# Side-chain swaps in a minibinder against a Caballeronia NUDIX protein

The target was a NUDIX domain-containing protein from an unclassified Caballeronia, possibly a single domain of it. Its site consisted of alanine-rich strands flanked by helices and loops.

Target sequence: MRVRATVLVVRHDAVLLVRQRGGPWYLPGGEVRHNELVMAAAIRELHEGTGAEASAAAFMWQHVSAQHLHHVFRVAIPADARLFTNPGQGVDEVRWVNIPLLHTMPVTPGTKAILARAAGINGSVGRAPPWANKGFGAGRPADF

Starting 63-residue minibinder: MIVLLFDNKSTDFKDEKELKDIYKKIIKFIKKSKLSKKKKKRFIKGTKEIYLDMKEEVRRRNQ

Predicted starting complex, target first:
Amino acid sequence: MRVRATVLVVRHDAVLLVRQRGGPWYLPGGEVRHNELVMAAAIRELHEGTGAEASAAAFMWQHVSAQHLHHVFRVAIPADARLFTNPGQGVDEVRWVNIPLLHTMPVTPGTKAILARAAGINGSVGRAPPWANKGFGAGRPADF
Amino acid sequence: MIVLLFDNKSTDFKDEKELKDIYKKIIKFIKKSKLSKKKKKRFIKGTKEIYLDMKEEVRRRNQ
Repeated sequence: MRVRATVLVVRHDAVLLVRQRGGPWYLPGGEVRHNELVMAAAIRELHEGTGAEASAAAFMWQHVSAQHLHHVFRVAIPADARLFTNPGQGVDEVRWVNIPLLHTMPVTPGTKAILARAAGINGSVGRAPPWANKGFGAGRPADF
Repeated sequence: MIVLLFDNKSTDFKDEKELKDIYKKIIKFIKKSKLSKKKKKRFIKGTKEIYLDMKEEVRRRNQ
């Protein structure tokens, strides 16, 4: 199972998402490098994908998707941070997306599950969508 | 970089008292550090933003 540092940058009810060339939206993040602390990977991947410099970070939880173990971090960025795409890193678009509107757009399964938990759907009172674990099988580029 | 860090085995916020105690320790650490005044201000602000969001999460969970 691959280890991913995954980043939540949230303001009010919006979350920062990225994507590449017509793909689904996903949380910033990436693979943890050899001898790299997972927190450092989270900060590095956020900067590489969006240009944002973290001003604080907190470990939140671990989330297991089909192919990844996510270490999920809540990260703050400065209010005046300028966000850039990084095509050299496969990020073509960076967007603030209102969490309630996520169901209207293509989002990776792992990001969808993480955001459902972050939006206050707790395990004790929330219900998992019945189809969250059902693979459609066809043409899925990534589960993160 | 300064973090609100729970141990790696804990995945959820506990209660507001625990969260506040961790927040206070991190703020004290930042203030005692040898970081520049600009970095201290930036890190304190970011840490407070995360703390306030996590506090709201704990309150919502306890309703």

The binder's N-terminal loop initially lay against target Met39, Ile43 and Ala54, while its second helix crossed the strands around target Ser55 and Arg74. All structures and binding effects were computed, not measured. Each variant was made from the best design at that point, the parent sequence.

## Phenylalanine 43 to tyrosine

Binder Phe43, in the second helix, rested against target Ser55. The modeled complex suggested that tyrosine tightened binding relative to the starting sequence, and the swap was kept. The ring stayed on Ser55, while binder Arg42 lost its salt bridge to target Glu53. A hydroxyl may suit this polar spot, but the contacts did not explain the gain.

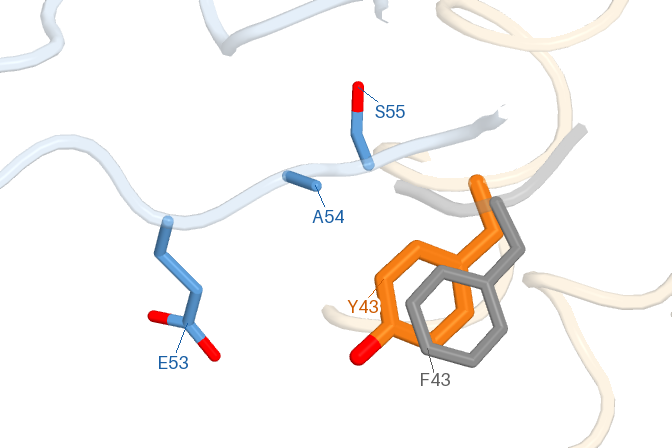
Phenylalanine 43 to tyrosine, with the old side chain gray, the new one orange, and target Glu53, Ala54 and Ser55 blue. Dashes in these pictures mark polar contacts in a single prediction; some don't hold up in repeat predictions, and the text doesn't count them.

## Leucine 5 to glutamate

Leu5, in the binder's loop, grazed target Met39 and Ala57. Predicted binding after the swap was weaker, so leucine stayed. Glu5 brushed only Met39, although binder Leu4 gained a backbone hydrogen bond to target Ala57. A carboxylate was probably ill suited to this nonpolar surface.

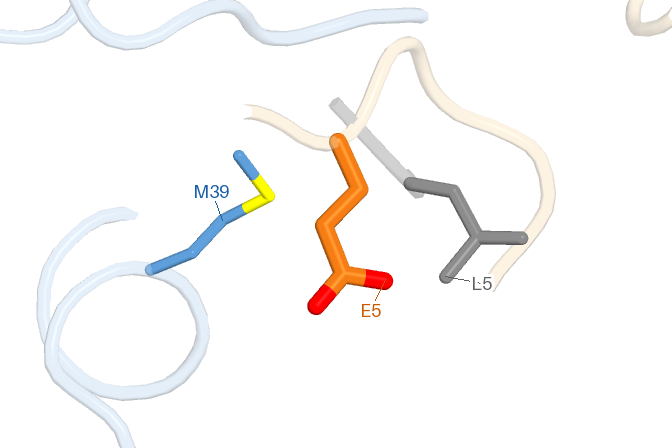
Leucine 5 to glutamate, beside target Met39.

## Serine 10 to alanine and glutamate 49 to arginine

Binder Ser10 hydrogen-bonded from the loop to the backbone of target Phe59, and Glu49, on the binder's helix, skimmed target Val10, Arg11, Arg74, Ala76 and Ile77. Against the parent sequence, the pair was predicted to be weaker and was dropped. No reliable binding mode emerged. Removing the hydroxyl or placing arginine near target arginines could each have been responsible.

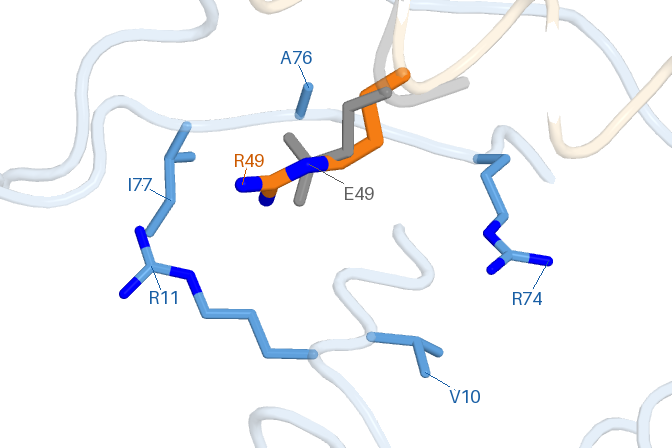
Glutamate 49 to arginine, with target Val10, Arg11, Arg74, Ala76 and Ile77.

## Glutamate 49 to aspartate and glutamate 57 to asparagine

On the binder's helix, Glu49 lightly met the patch around target Arg74, and Glu57 just reached target Ile121. Following both swaps, the binder was expected to hold about as tightly as the parent sequence, which was retained. Asp49 had no lasting contact, whereas Asn57 settled against Ile121. The swaps may have been individually neutral or may have offset each other.

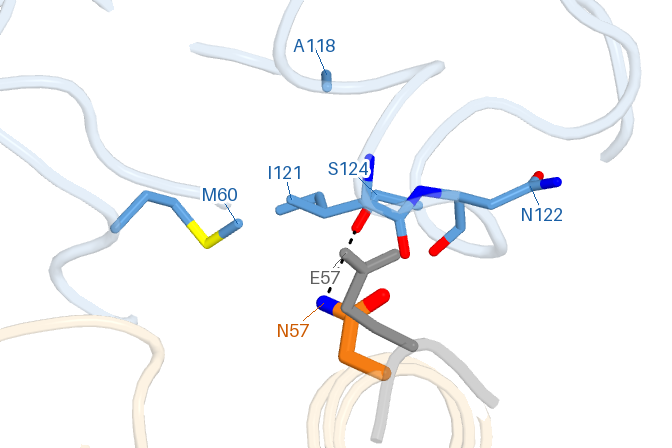
Glutamate 57 to asparagine, near target Met60, Ile121 and Asn122.

## Leucine 4 to glutamate and glutamate 49 to leucine

Leu4, in the binder's loop, sat on target Ala56, and binder Glu49 lay at the fringe of target Arg74. Set against the parent sequence, this variant was a far weaker predicted binder and was discarded. It could not be placed with confidence. Charge against the nonpolar Ala56 was a plausible cause, though losing the acid near Arg74 may also have mattered.

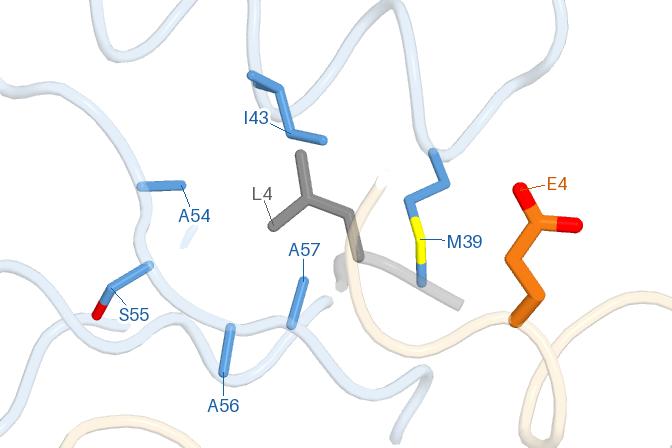
Leucine 4 to glutamate, laid onto the earlier design's pose near target Met39, Ala56 and Ala57.

## Glycine 46 to methionine

Gly46, in the binder's helix, made glancing contact with target Ser55, Ala56 and Ala76. Modeling suggested that methionine loosened binding greatly, so glycine remained. The variant had no dependable placement. Glycine probably let the helix approach the strands too closely for a long side chain to fit.

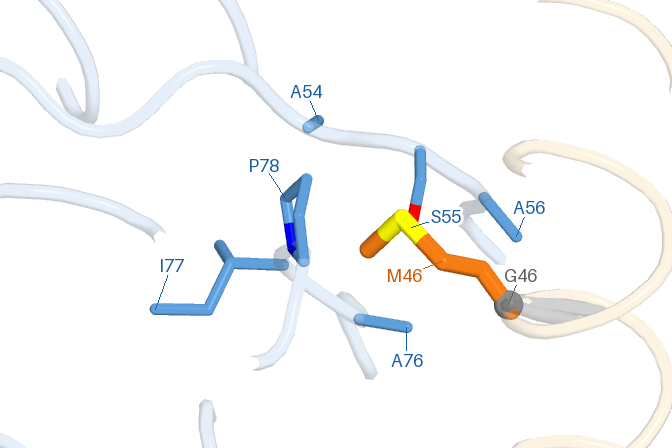
Glycine 46 to methionine, laid onto the earlier design's pose near target Ser55, Ala56 and Ala76.

## Leucine 4 to proline

Binder Leu4 leaned on target Ala56. Computed binding after the swap to proline was far stronger, and this became the parent sequence. Pro4 kept that contact and formed a backbone hydrogen bond with target Ala57. Binder Val3 gained packing against target Ile43, Ala54 and Ala56, although binder Ile50 came off target Arg74. Proline restricts the backbone and probably held the loop in a shape suited to pairing with the target strand.

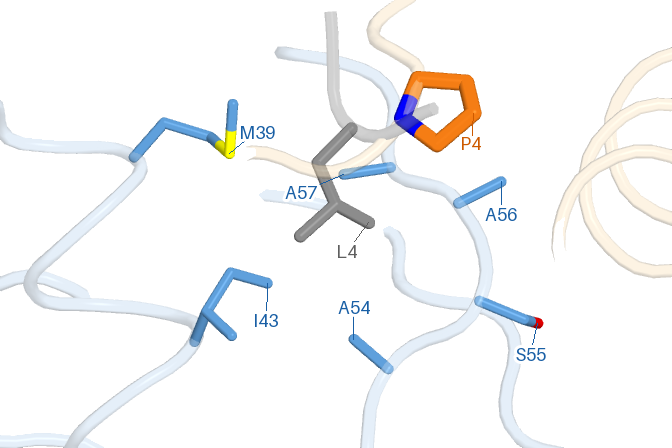
Leucine 4 to proline, with target Ile43, Ala54, Ala56 and Ala57.

## Proline 4 to tyrosine and threonine 11 to valine

In the binder's loop, Pro4 engaged target Ala56 and Ala57, and Thr11 lay on target Met60. Versus the parent sequence, the pair came out weaker in prediction and was set aside. The binder shifted, with Tyr4 moving to target Met39 and losing the backbone bond, and Val11 finding no steady partner. Binder Val3 and Leu5 also lost packing. Removing proline's restraint could explain this, but neither swap was tested alone.

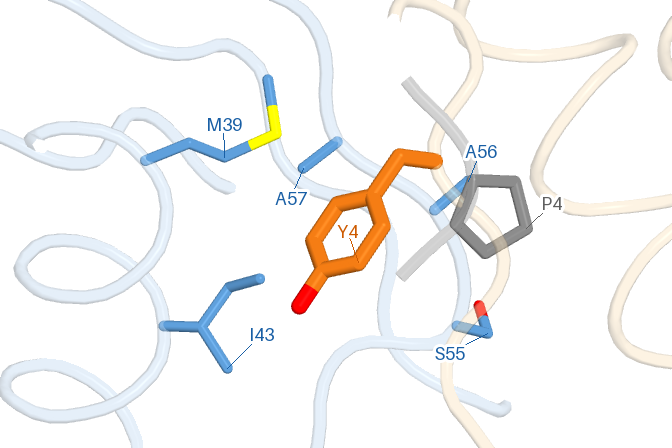
Proline 4 to tyrosine, near target Met39, Ala56 and Ala57.

## Phenylalanine 6 to tyrosine

Binder Phe6 paired its backbone with target Ala57 and Phe59 and rested on target Ala58. Following the swap, the binder was predicted to hold far less tightly, so phenylalanine stayed. Tyr6 still met Ala58, but its backbone bonds disappeared, as did that of binder Pro4. The added hydroxyl may have been hard to accommodate without pulling the loop off the strand.

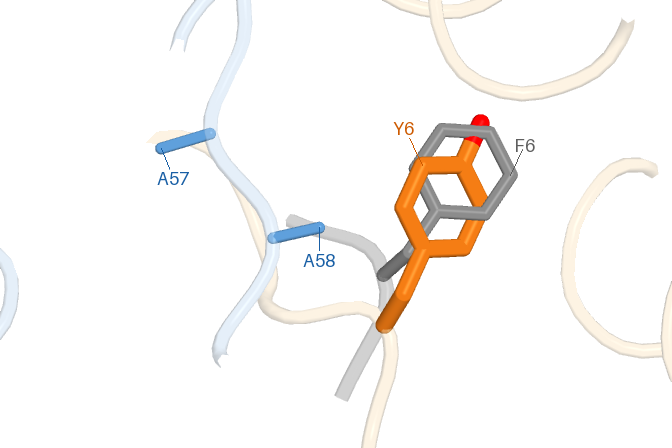
Phenylalanine 6 to tyrosine, beside target Ala57 and Ala58.

## Leucine 5 to phenylalanine

Binder Leu5 by now nestled among target Met39, Ala57, Ala58 and Phe73. The phenylalanine variant, set against the parent sequence, was a stronger predicted binder and was carried forward. Phe5 kept those neighbors and also reached target Phe59. The larger ring likely covered this hydrophobic patch more fully, consistent with glutamate's poorer showing.

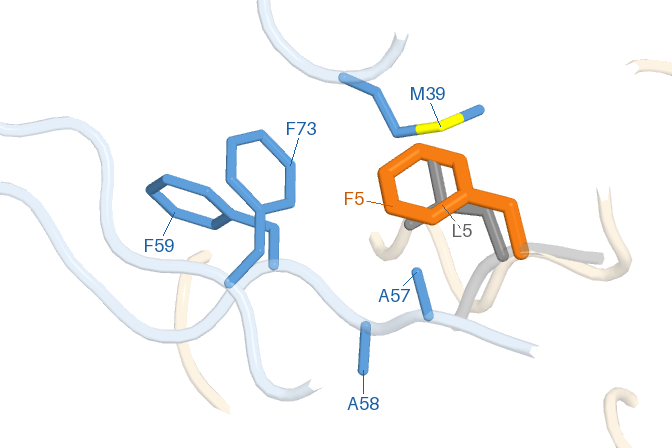
Leucine 5 to phenylalanine, among target Met39, Ala57, Ala58, Phe59 and Phe73.

## Proline 4 to valine and arginine 42 to tyrosine

Binder Pro4 lay along target Ala56 and Ala57, while Arg42, on the binder's helix, formed a salt bridge with target Glu53 and touched target Pro78. The modeled complex suggested that these swaps loosened binding sharply, and neither was kept. Val4 retained the backbone bond but left Ala56. Tyr42 traded the bridge for a hydrogen bond to the backbone of target Glu53, lying against target Ser55 and Pro78. A more flexible loop and the lost charge pair could both have contributed.

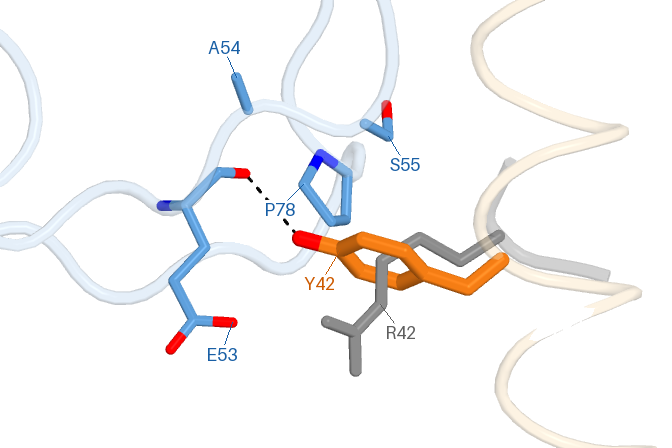
Arginine 42 to tyrosine, with target Glu53, Ser55 and Pro78.

## Arginine 42 to glutamine

Binder Arg42 contacted target Glu53 and Pro78. Predicted binding after the swap to glutamine was about the same, and the parent sequence stood. Gln42 only brushed target Ser55 and Pro78, but binder Lys39 took over the salt bridge to target Glu53, which may have compensated.

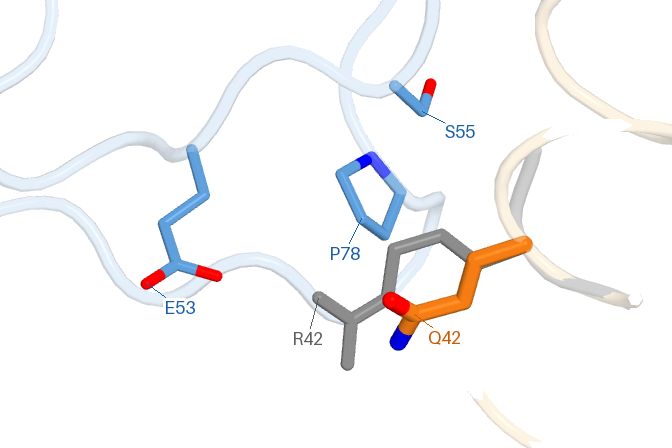
Arginine 42 to glutamine, with target Glu53, Ser55 and Pro78.

## Glycine 46 to lysine

Binder Gly46 sat lightly over target Ser55, Ala56 and Ala76. Compared with the parent sequence, the lysine variant was computed to be far weaker and was dropped. As with methionine, no convincing complex emerged, again suggesting too little room beneath the helix.

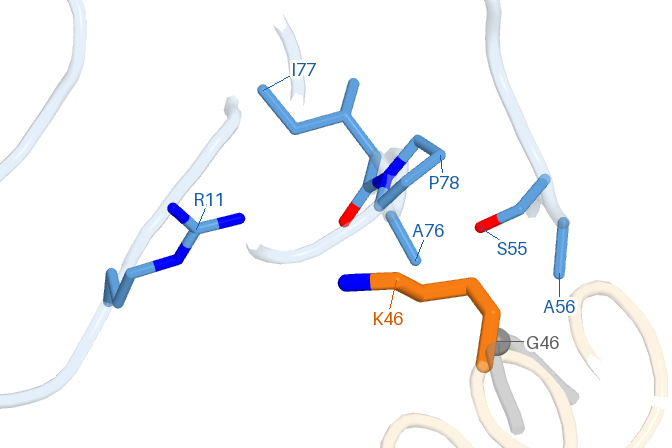
Glycine 46 to lysine, laid onto the earlier design's pose near target Ser55, Ala56 and Ala76.

## Proline 4 to valine and phenylalanine 5 to leucine

Binder Pro4 held target Ala56 and Ala57, and binder Phe5 covered the patch around target Met39 and Phe73. Following these swaps, the binder was expected to bind far less tightly, and both were rejected. Each new residue merely grazed Ala57, and binder Phe6 lost its backbone bond to that residue. Leucine had packed well beside proline, so its retreat here suggested that proline helped position its neighbors.

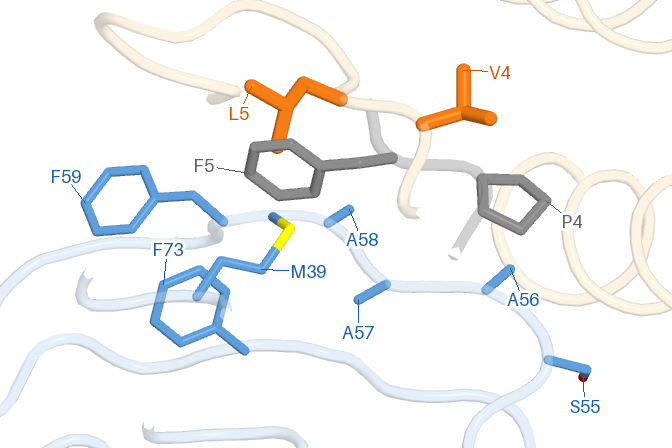
Proline 4 to valine and phenylalanine 5 to leucine, near target Met39, Ala56, Ala57 and Phe73.

## Lysine 9 to proline and aspartate 53 to glutamate

Lys9, in the binder's loop, had no persistent target contact, while Asp53, on its helix, formed a salt bridge with target Arg74. This variant was a stronger predicted binder than the parent sequence and replaced it. Pro9 lay against target Phe59 and Met60, and binder Glu53 kept the bridge. Binder Thr11 and Glu57 reached target Ile121 and Asn122, respectively, though binder Phe5 left target Ala58, Phe59 and Phe73. Either the new nonpolar contact or the longer acid could have helped.

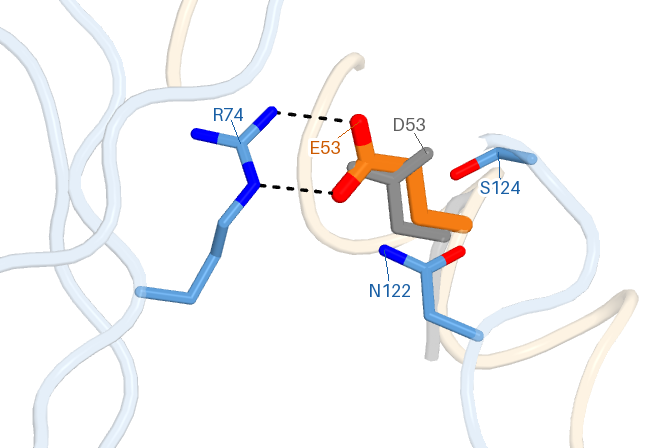
Aspartate 53 to glutamate, with target Arg74, Asn122 and Ser124.

## Isoleucine 44 to glutamate

Ile44, on the binder's helix, made no stable contact with the target. The modeled complex suggested that glutamate left binding essentially unchanged, and it was not adopted. Glu44 likewise found no partner, probably because it faced away from the site. Binder Thr11 came off target Ile121 at no evident cost.

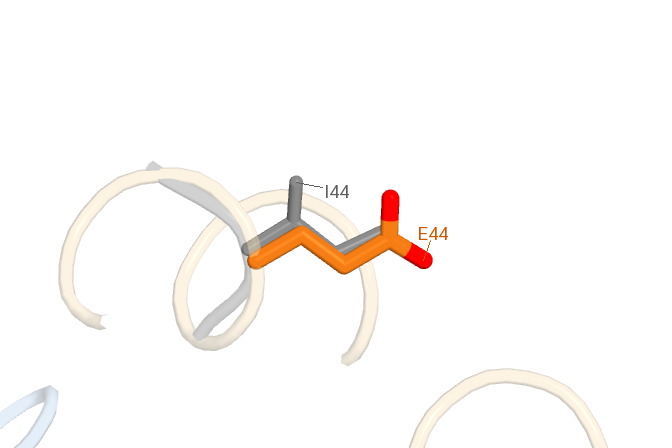
Isoleucine 44 to glutamate, with no target residue close enough to be drawn.

## Methionine 54 to leucine

Met54, on the binder's helix, just touched target Ala58. Modeled binding after the swap was weaker, so methionine remained. Leu54 pressed against target Ala58 and Met60, and binder Phe5 recovered its earlier contacts. However, binder Pro9 left target Met60, binder Ile50 left target Ala57, and binder Glu49 lost a salt bridge to target Arg74. The branched side chain may have gained its packing at its neighbors' expense.

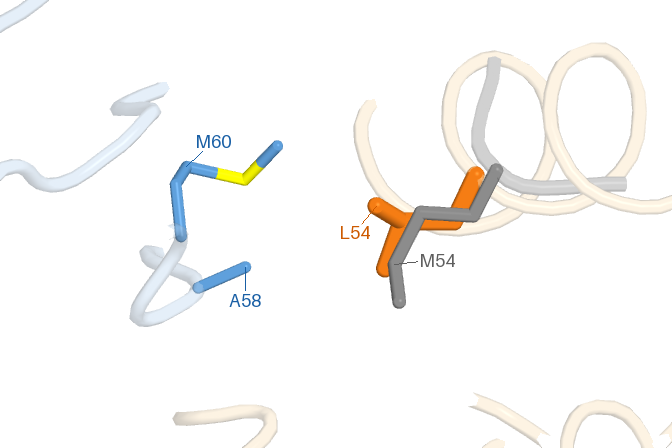
Methionine 54 to leucine, beside target Ala58 and Met60.

## Glutamate 53 to isoleucine

Binder Glu53 paired its charge with target Arg74. Versus the parent sequence, the isoleucine variant was predicted to be weaker and was not kept. Ile53 lay against Arg74 without a salt bridge, and binder Glu49 lost its bridge there too. Among other rearrangements, binder Arg42 switched from target Glu53 to target Asp80. Nonpolar contact apparently could not replace charge pairing at Arg74.

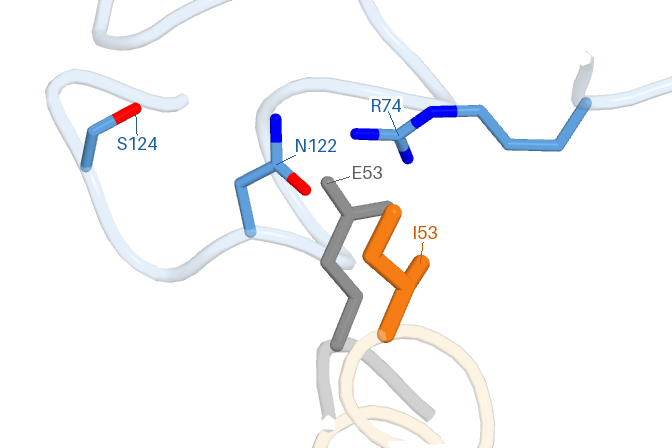
Binder glutamate 53 to isoleucine, with target Arg74, Asn122 and Ser124.

## Tyrosine 43 to aspartate

Binder Tyr43 rested on target Ser55. Following the swap, the binder was predicted to hold far less tightly, so tyrosine stayed. Asp43 still met Ser55, but the binder shifted, losing its Arg42 bridge to target Glu53 and its packing against target Ile121 and Asn122. An aromatic ring probably helped seat the helix, and the new acid may also have been repelled by target Glu53.

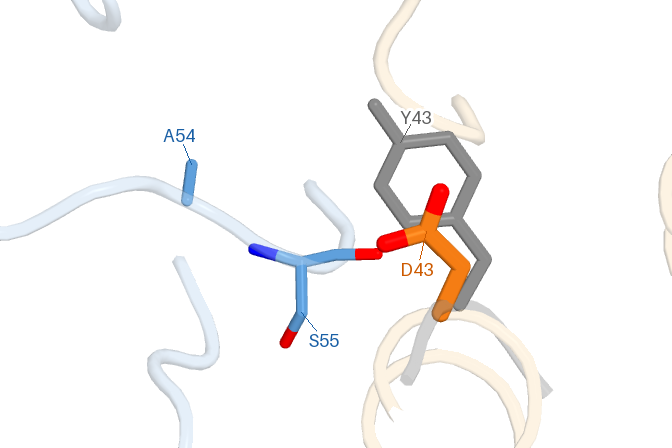
Tyrosine 43 to aspartate, beside target Ala54 and Ser55.

## The resulting design

The best design carried leucine 4 to proline, leucine 5 to phenylalanine, lysine 9 to proline, phenylalanine 43 to tyrosine and aspartate 53 to glutamate. Its predicted binding was far stronger than that of the starting sequence, and its interface was modeled with confidence.

Final sequence: MIVPFFDNPSTDFKDEKELKDIYKKIIKFIKKSKLSKKKKKRYIKGTKEIYLEMKEEVRRRNQ

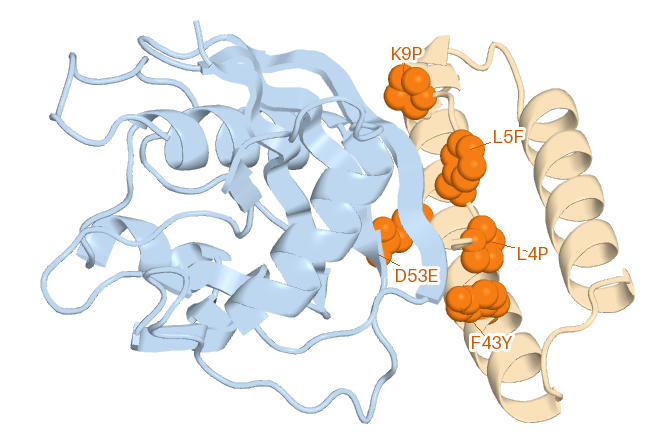
The whole final complex, with the target pale blue, the binder pale orange, and side chains that differ from the start as orange spheres.

## What this target wants from a binder

The predictions favored a nonpolar loop paired, backbone to backbone, with target Ala57 and Phe59. Binder Pro4 and Phe6 made those bonds, while binder Val3 and Phe5 covered the surface around target Ile43 and Met39. Binder Pro9 extended the contact to target Met60, though its benefit was never isolated.

On the binder's helix, they favored an aromatic residue at 43, preferably tyrosine, glycine at 46, and an acid at 53 facing target Arg74. Binder Glu49 shared that arginine, and binder Ile50, never varied, lay across the target's alanines. Binder position 44 tolerated glutamate, and 42 tolerated glutamine, with a nearby lysine taking over its salt bridge.

The predictions argued against long side chains at binder position 46, acids at 5 or 43, tyrosine at 6, isoleucine at 53 and leucine at 54. Every variant that gave up binder Pro4 was also predicted to bind more weakly, although each carried a second swap.